A minibinder against an aldehyde dehydrogenase domain-containing protein

The target was an aldehyde dehydrogenase domain-containing protein from Gammaproteobacteria.

Target sequence: MSQDNDDAKAFIADLVARSRAAQKRIEHYSQEQVDALIRAMVWSVARPGVAEEIAQFTVDETQLGNYDGKFLKIQRKTRATLLDIIHDKSVGIIEEYPERNIRVLAKPLGVIGALAPSTNPEATPVIKGIHAVKGRNSIIVAPHPRAKLTNKKICDLMRAALKKMGAPEDLVIGIETPSPRDH

The site centred on an exposed β-strand and its neighbouring loops and helices. The binder had 63 residues.

Starting sequence: SRRRVRPLDPDDPNYELIVEIAERYKRKLFPLLIIVNNDDGTITDIHVSVDSGGRLIYRVVIR

The predicted pose of the binder on its target:
Amino acid sequence: MSQDNDDAKAFIADLVARSRAAQKRIEHYSQEQVDALIRAMVWSVARPGVAEEIAQFTVDETQLGNYDGKFLKIQRKTRATLLDIIHDKSVGIIEEYPERNIRVLAKPLGVIGALAPSTNPEATPVIKGIHAVKGRNSIIVAPHPRAKLTNKKICDLMRAALKKMGAPEDLVIGIETPSPRDH
Amino acid sequence: SRRRVRPLDPDDPNYELIVEIAERYKRKLFPLLIIVNNDDGTITDIHVSVDSGGRLIYRVVIR
């Protein structure tokens, strides 16, 4: 019991350290660089062939919903979220009120922890991932227990796309531990 | 103290605008830094974040 707790703490500490190191590498990315990353993350899961594979995989793993519903959620929710945020400023000065001598700057939070819900495991890691990266954050995603492999599959696709872009893949880390006591 | 960290003053002439800005970004892009260049040449930095209950937290530093 005590050794298991120590191992779990070391596991989480490693994830946080990797995630923080990745976040620091993108702190000074331009708006264009950040927006390119989130586009690549969405494409990594929504592109032809891949979205179909995720939809089937998710139904097989979770035994919830159906293929058509999962496929539409992947296509619609990820792309709608991208369209909702892609034209927003998220780097540097994002608003100005010169009459009041006020400037508003976006700041990264750092490392974001996220829980994937049971209802949309096929899309939520992408949605939360692109929100995090849009703000120059990194994210660690804990899966719902019924969707552990779906979470891994989606996070691995985004990680590969980030790496291909020359960005650190640890901007997105999916938790793979089976223990519910590993927070 | 030497930290010079304060809460957001409700009597700040920009209070309503600062809260409006914070609420607008609350679900999209956080945290924020709001910079006010004061007439006396000082700069007020307003760091806006969200607590675990979803409430806005303001940390004000004057430099």
């Amino acid at each position: 019991m005590s050794q298991d707790n120590d191992d779990a703490k070391a596991f989480i500490a490693d994830l946080v350290a990797r995630s923080r190191a990745a976040q620091k590498r993108i702190e000074h990315y331009s708006q264009e660089q950040v927006d390119a990353l989130i586009r690549a993350m969405v494409w990594s899961v929504a592109r032809p062939g891949v979205a179909e594979e995720i939809a089937q995989f998710t139904v097989d793993e979770t035994q919830l919903g159906n293929y058509d519903g999962k496929f539409l959620k992947i296509q619609r929710k990820t792309r709608a979220t991208l369209l909702d945020i892609i034209h927003d400023k998220s780097v540097g000065i994002i608003e100005e009120y010169p009459e009041r001598n006020i400037r508003v700057l976006a700041k990264p939070l750092g490392v974001i922890g996220a829980l994937a819900p049971s209802t949309n495991p096929e899309a939520t890691p992408v949605i939360k991932g692109i929100h995090a990266v849009k703000g120059r954050n990194s994210i660690i995603v804990a899966p719902h227990p019924r969707a552990k492999l779906t979470n891994k599959k989606i996070c691995d696709l985004m990680r590969a796309a980030l790496k291909k872009m020359g960005a650190p893949e640890d901007l997105v880390i999916g938790i793979e531990t089976p223990s519910p006591r590993d927070h | 103290s030497r930290r010079r960290v304060r809460p957001l003053d409700p009597d700040d002439p920009n209070y309503e605008l600062i809260v409006e800005i914070a609420e607008r970004y609350k679900r999209k892009l956080f945290p924020l830094l709001i910079i006010v260049n004061n007439d006396d040449g000082t700069i007020t930095d307003i760091h806006v974040s969200v607590d675990s209950g979803g409430r806005l937290i303001y940390r004000v530093v004057i430099r």

All structures and effects on binding described here came from prediction, with no laboratory measurement behind them.

At the start, binder residues 31 to 37 formed a strand that hydrogen-bonded to the backbone of target Asn101, Arg103, Leu105 and Lys107. The binder's first helix lay across target Ile94, Glu95, Tyr97 and Val104. Each candidate was made from, and compared with, the best design so far, called the parent sequence.

The first candidate carried Asn37→Ala, where the binder's strand made a backbone hydrogen bond to target Asn101. The predicted outcome was improved engagement of the target, and this became the parent sequence. Alanine kept the same bond and added nothing, so the contacts did not explain the gain.

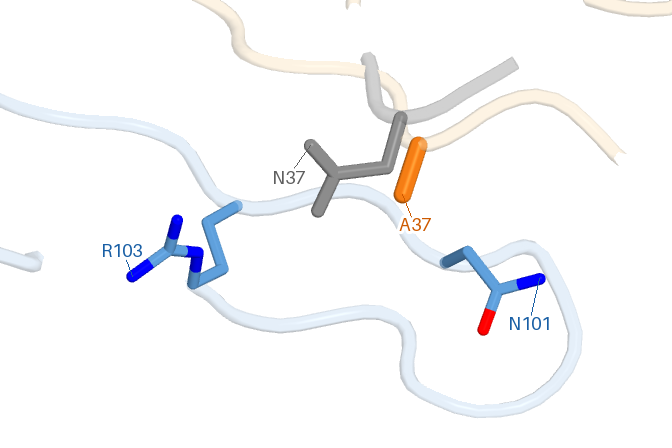
Asn37→Ala beside target Asn101 and Arg103, with the old side chain gray, the new one orange and target residues blue. Here and below, any dashes link polar atoms that lie close in one sampled model; the discussion ignores those that don't recur across predictions.

Next came Leu17→Ser with Ile34→Met. Leucine had rested on target Tyr97 and Arg100, and isoleucine on Val104. The model suggested that this variant may well bind less tightly than the parent sequence. Serine hydrogen-bonded to Arg100 but left Tyr97, while methionine stayed on Val104. Either the lost aromatic contact or methionine's greater flexibility could have been responsible.

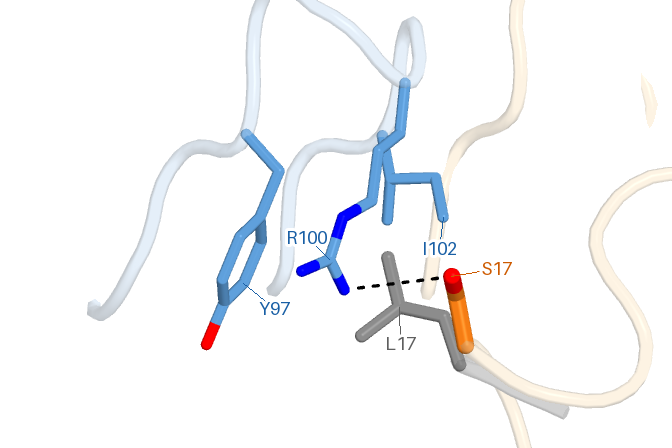
Leu17→Ser with target Tyr97, Arg100 and Ile102.

Ala37→Ser added a hydroxyl to the residue paired with target Asn101. The computed consequence was weakened binding. The backbone bond survived and the hydroxyl found no steady target partner, so it may have given up water without compensation.

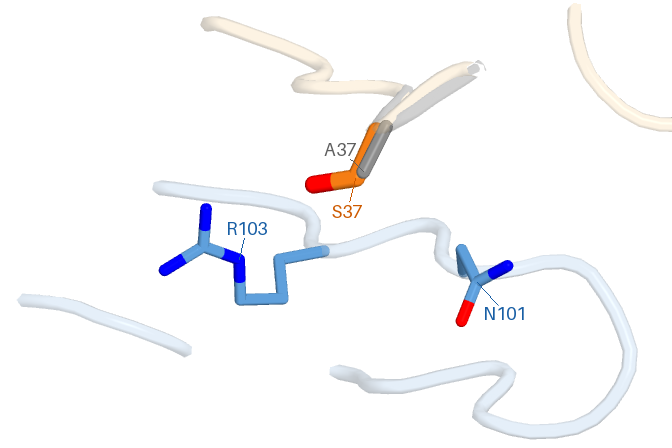
Ala37→Ser near target Asn101 and Arg103.

Ala37→His put an imidazole ring at the same position, opposite target Asn101. The predicted verdict was an impaired binder. Histidine kept the backbone bond and even gained a hydrogen bond to target Arg103, so the contacts offered no reason for the loss.

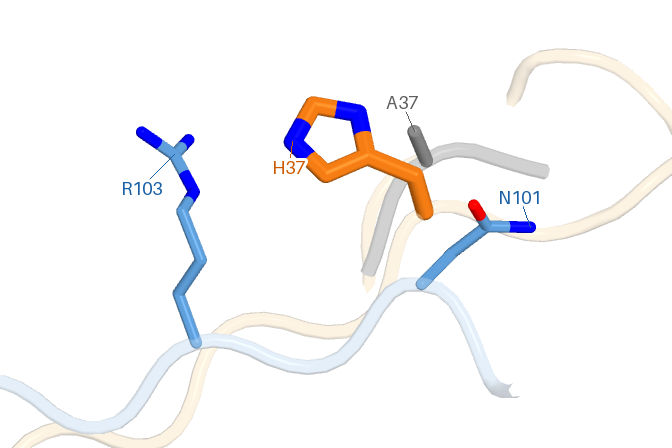
Ala37→His near target Asn101 and Arg103.

Leu32→Glu and Ile35→Ala changed two strand residues that lay against target Val104 and Leu105, respectively. Per the model, binding moved sharply downward. Glutamate made no steady target contact, alanine kept only its backbone bond to Arg103, and binder Pro31 lost its backbone bond to Lys107. Removing two hydrophobic contacts probably loosened the strand, though the blame could not be divided.

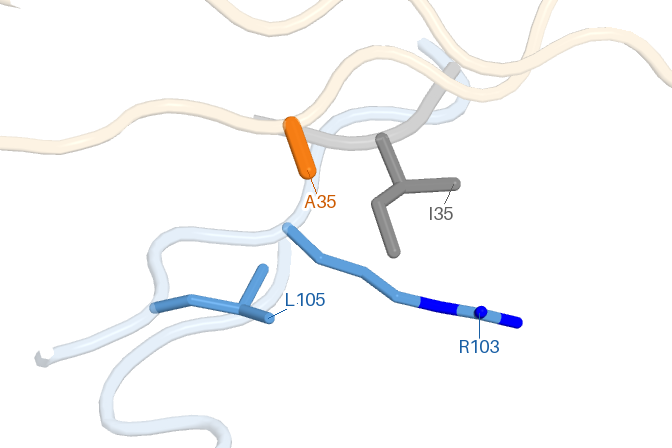
Ile35→Ala with target Arg103 and Leu105.

Ala37→Asp placed a negative charge on the residue bonded to target Asn101. The predicted outcome for engagement was a loss. Aspartate retained that bond and formed a salt bridge with target Arg103. Exposed salt bridges often barely repay the cost of displacing water, which may have applied here.

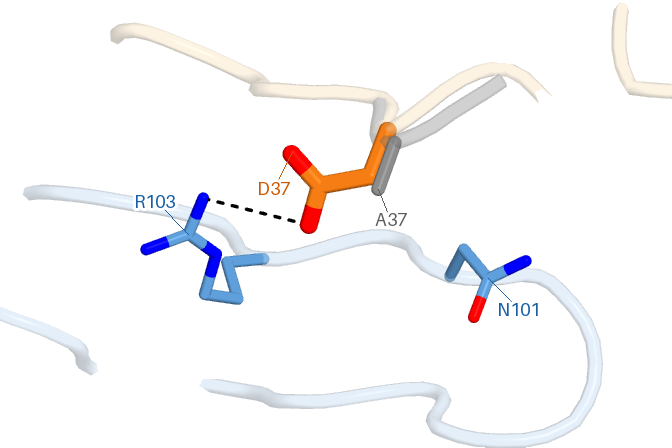
Ala37→Asp near target Asn101 and Arg103.

Leu32→Met exchanged the branched side chain on target Val104 for an unbranched one. On its own, this mutation was expected to make binding far weaker. The binder shifted, and methionine only grazed target Leu105 and Lys107. Binder Pro31 lost its hold on Lys107 and Pro108, and new contacts from binder Pro13 and Phe30 did not compensate. Leucine's shape, beyond its hydrophobicity, seemed to seat the strand.

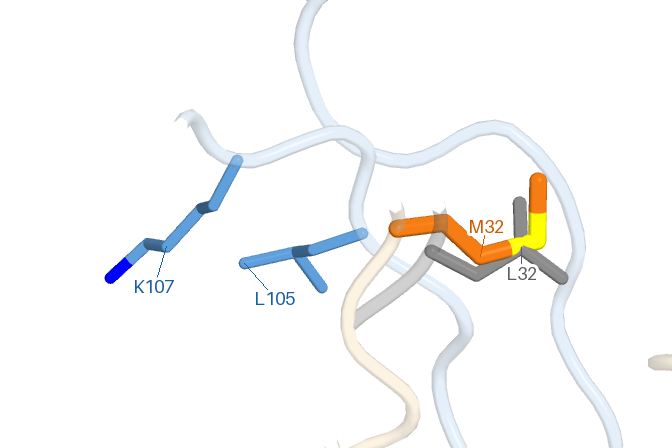
Leu32→Met near target Leu105 and Lys107, with the old binder laid onto the new pose.

Tyr25→Phe was paired with Leu33→Gln. Tyrosine had touched target Ile94 and hydrogen-bonded to Glu95, while leucine lay against Lys107 and paired with the Leu105 backbone. The modelled consequence was preserved binding, and the parent sequence stayed. Phenylalanine kept the packing without the hydrogen bond, glutamine reproduced leucine's contacts, and binder Phe30 gained target Ile94. The tyrosine hydroxyl appeared dispensable.

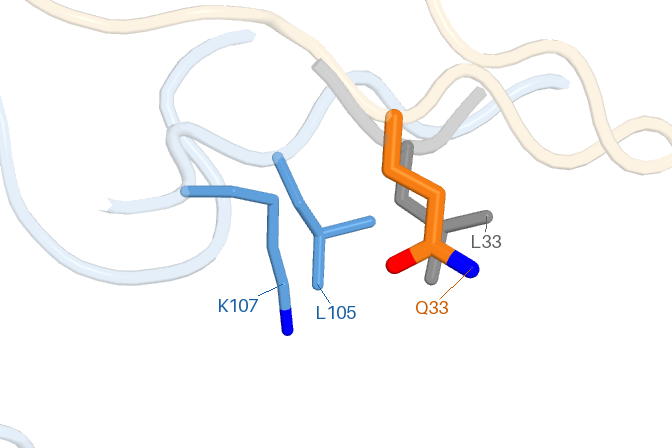
Leu33→Gln with target Leu105 and Lys107.

Another candidate combined Asn14→Asp with Ala37→Asp. Asn14 had hydrogen-bonded to target Arg100 and touched Ile102, and Ala37 paired with Asn101. The model's verdict was a poorer binder. The aspartates formed salt bridges with Arg100 and Arg103, while binder Tyr25 lost its hydrogen bond to Glu95. Since Ala37→Asp had already been unfavourable alone, Asp14 could only be said not to have rescued it.

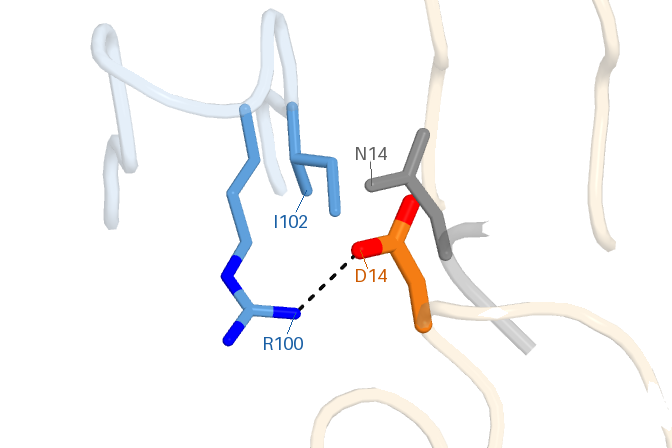
Asn14→Asp with target Arg100 and Ile102.

Leu29→Ala shortened a binder loop residue that, in the parent sequence, touched target His131 and Ala132 and hydrogen-bonded through its backbone to Asn137. Predicted binding moved neither up nor down, and the mutation was not kept. Alanine lost only Ala132, suggesting that side-chain bulk mattered little here.

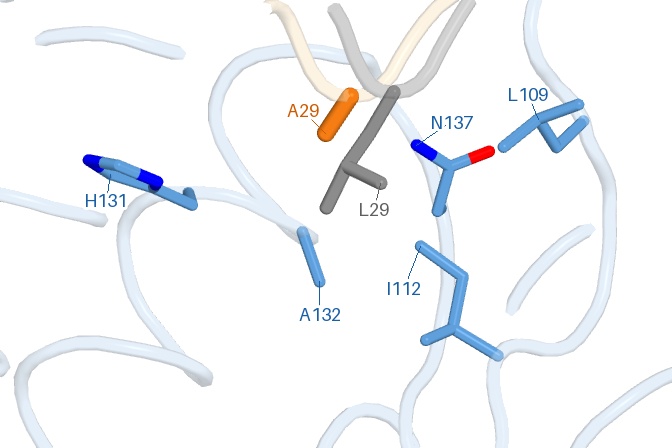
Leu29→Ala with target His131, Ala132 and Asn137.

Arg24→Thr came with Phe30→Ile. Arginine had made a salt bridge to target Glu95 and a hydrogen bond to Tyr97, and phenylalanine had rested on Ser90 and Ala106. The computed outcome was a loss of engagement. Isoleucine kept both contacts, whereas threonine no longer held the target. The missing arginine interactions were the likelier cause, although neither mutation was tested separately.

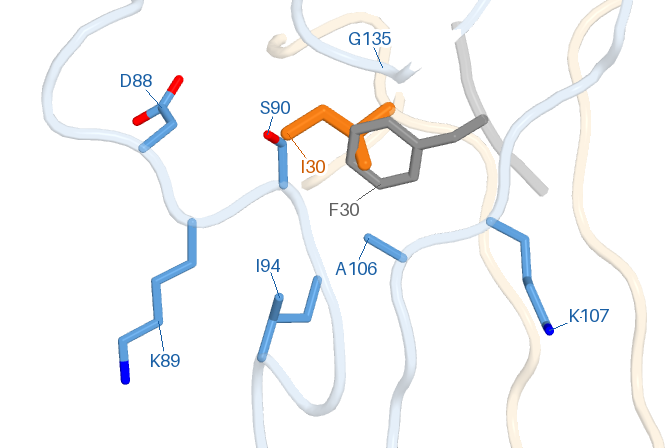
Phe30→Ile among target Ser90, Ile94 and Ala106.

Leu17→Thr and Pro31→Asp were tried together. Leucine had contacted target Tyr97 and Arg100, while proline touched Lys107, Pro108 and Leu109. The prediction was that this variant may well bind more tightly, and it became the parent sequence. Threonine kept only Tyr97, and aspartate kept Leu109 and the backbone bond to Lys107. Elsewhere, binder Phe30 gained Ile94 and Tyr25 lost its hydrogen bond to Glu95. Replacing a rigid proline may have let the strand settle, but neither mutation could be credited alone.

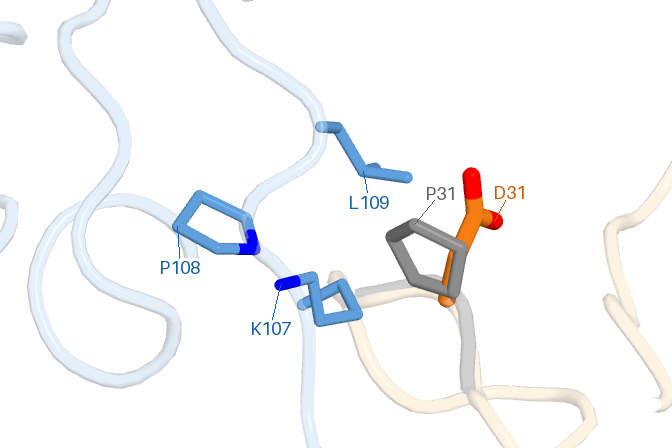
Pro31→Asp with target Lys107, Pro108 and Leu109.

Ala37→Phe brought an aromatic ring to the position paired with target Asn101. The predicted consequence was essentially unchanged binding, so alanine stayed. The ring lay against Asn101 and Arg103, while binder Thr17 reached Arg100 and binder His47 hydrogen-bonded to Lys107. There was apparently room for bulk, so size alone was unlikely to explain the earlier losses here.

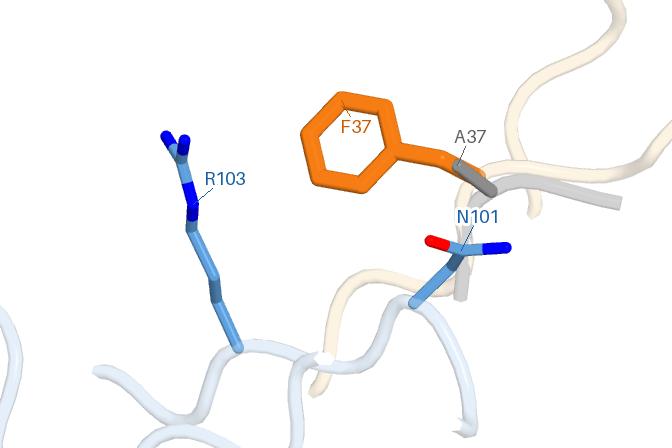
Ala37→Phe near target Asn101 and Arg103.

Ile21→Leu moved the branch point of a helix residue resting on target Tyr97 and Val104. The computed verdict was an equivalent binder, which was not adopted. Leucine kept both contacts and added Glu95, while binder Thr17 and Tyr25 gained hydrogen bonds to Arg100 and Glu95. Either isomer seemed to cover this patch adequately.

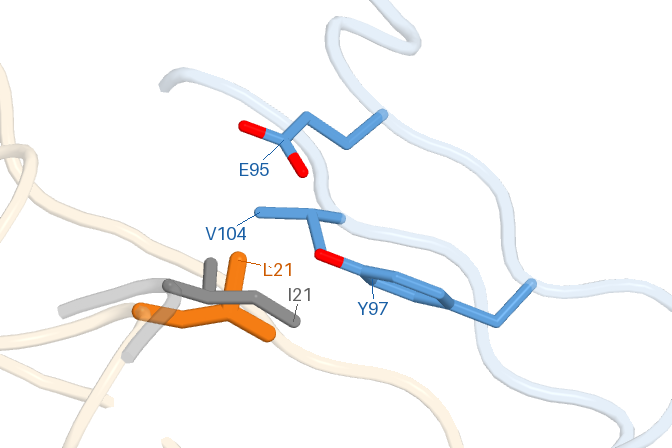
Ile21→Leu with target Glu95, Tyr97 and Val104.

Leu29→Lys was combined with Asp31→Asn. Both old residues touched target Leu109, and leucine also reached His131 and Ala132. Per the model, binding held level, leaving the parent sequence in place. Lysine traded Ala132 for Ile112, asparagine matched aspartate's contacts, and both backbone bonds, to Asn137 and Lys107, survived. A negative charge at position 31 therefore looked unnecessary.

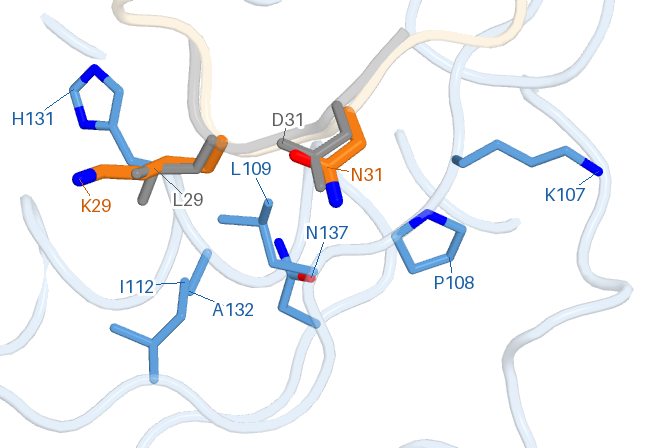
Leu29→Lys and Asp31→Asn with target Lys107, Leu109, Ile112 and His131.

Phe30→Val removed the ring that lay on target Ser90, Ile94 and Ala106. The predicted outcome was no real change, and phenylalanine was retained. Valine touched Ala106 and Gly135, while binder Tyr25 and His47 gained hydrogen bonds to Glu95 and Lys107. A smaller hydrophobic residue apparently sufficed.

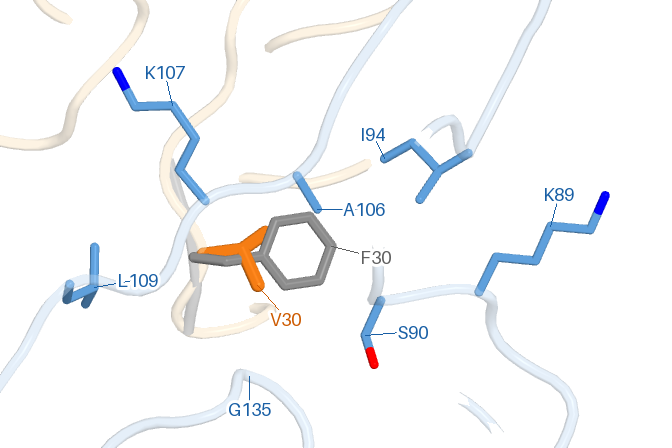
Phe30→Val among target Ser90, Ile94, Ala106 and Gly135.

Ile35→Val and Ala37→Gln altered residues paired with the backbone of target Arg103 and Asn101, the isoleucine also touching Leu105. This variant was expected to bind about as tightly as the parent sequence, and was not kept. Both backbone bonds persisted and the Leu105 contact disappeared, hinting that pairing mattered more here than side-chain packing.

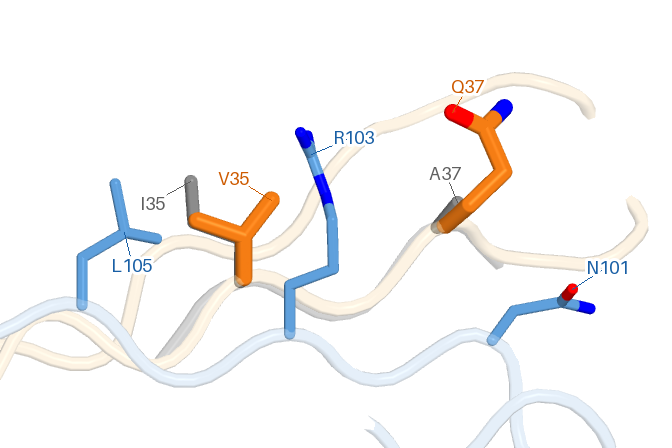
Ile35→Val and Ala37→Gln with target Asn101, Arg103 and Leu105.

The best design overall carried Asn37→Ala, Leu17→Thr and Pro31→Asp. It was predicted to bind far better than the starting design, with a confidently modelled interface.

Final sequence: SRRRVRPLDPDDPNYETIVEIAERYKRKLFDLLIIVANDDGTITDIHVSVDSGGRLIYRVVIR

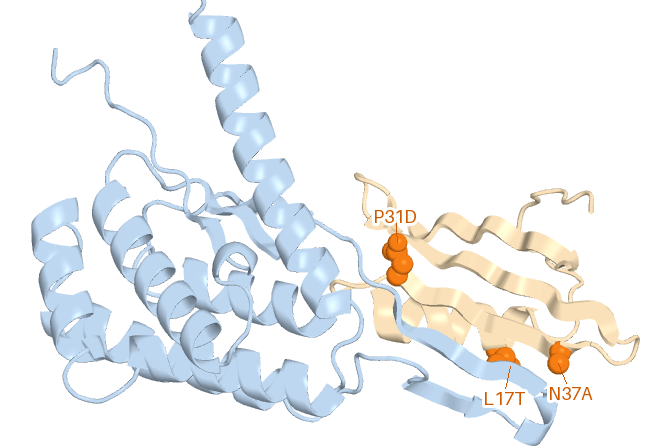
The final complex, with the target pale blue, the binder pale orange and side chains differing from the start as orange spheres.

The predictions favoured a binder strand paired through positions 31, 33, 35 and 37 with target Lys107, Leu105, Arg103 and Asn101. They favoured leucine at 32 against target Val104, since both candidates replacing it suffered large losses. Around the strand, the better designs kept Ile34 on Val104, isoleucine or leucine at 21 and an aromatic ring at 25. Arg24, bound to target Glu95 and Tyr97, looked worth preserving, as did contact with Tyr97 from position 17. Threonine there was favoured together with aspartate at 31.

Positions 29 and 33 accepted polar side chains, and 30 accepted a smaller hydrophobic one. At 37 the predictions favoured alanine, tolerated phenylalanine and, alongside Val35, glutamine, and disfavoured asparagine, serine, histidine and aspartate. They gave no encouragement to adding hydrogen bonds or salt bridges to target Arg100 and Arg103, as no candidate that gained one improved on its parent sequence.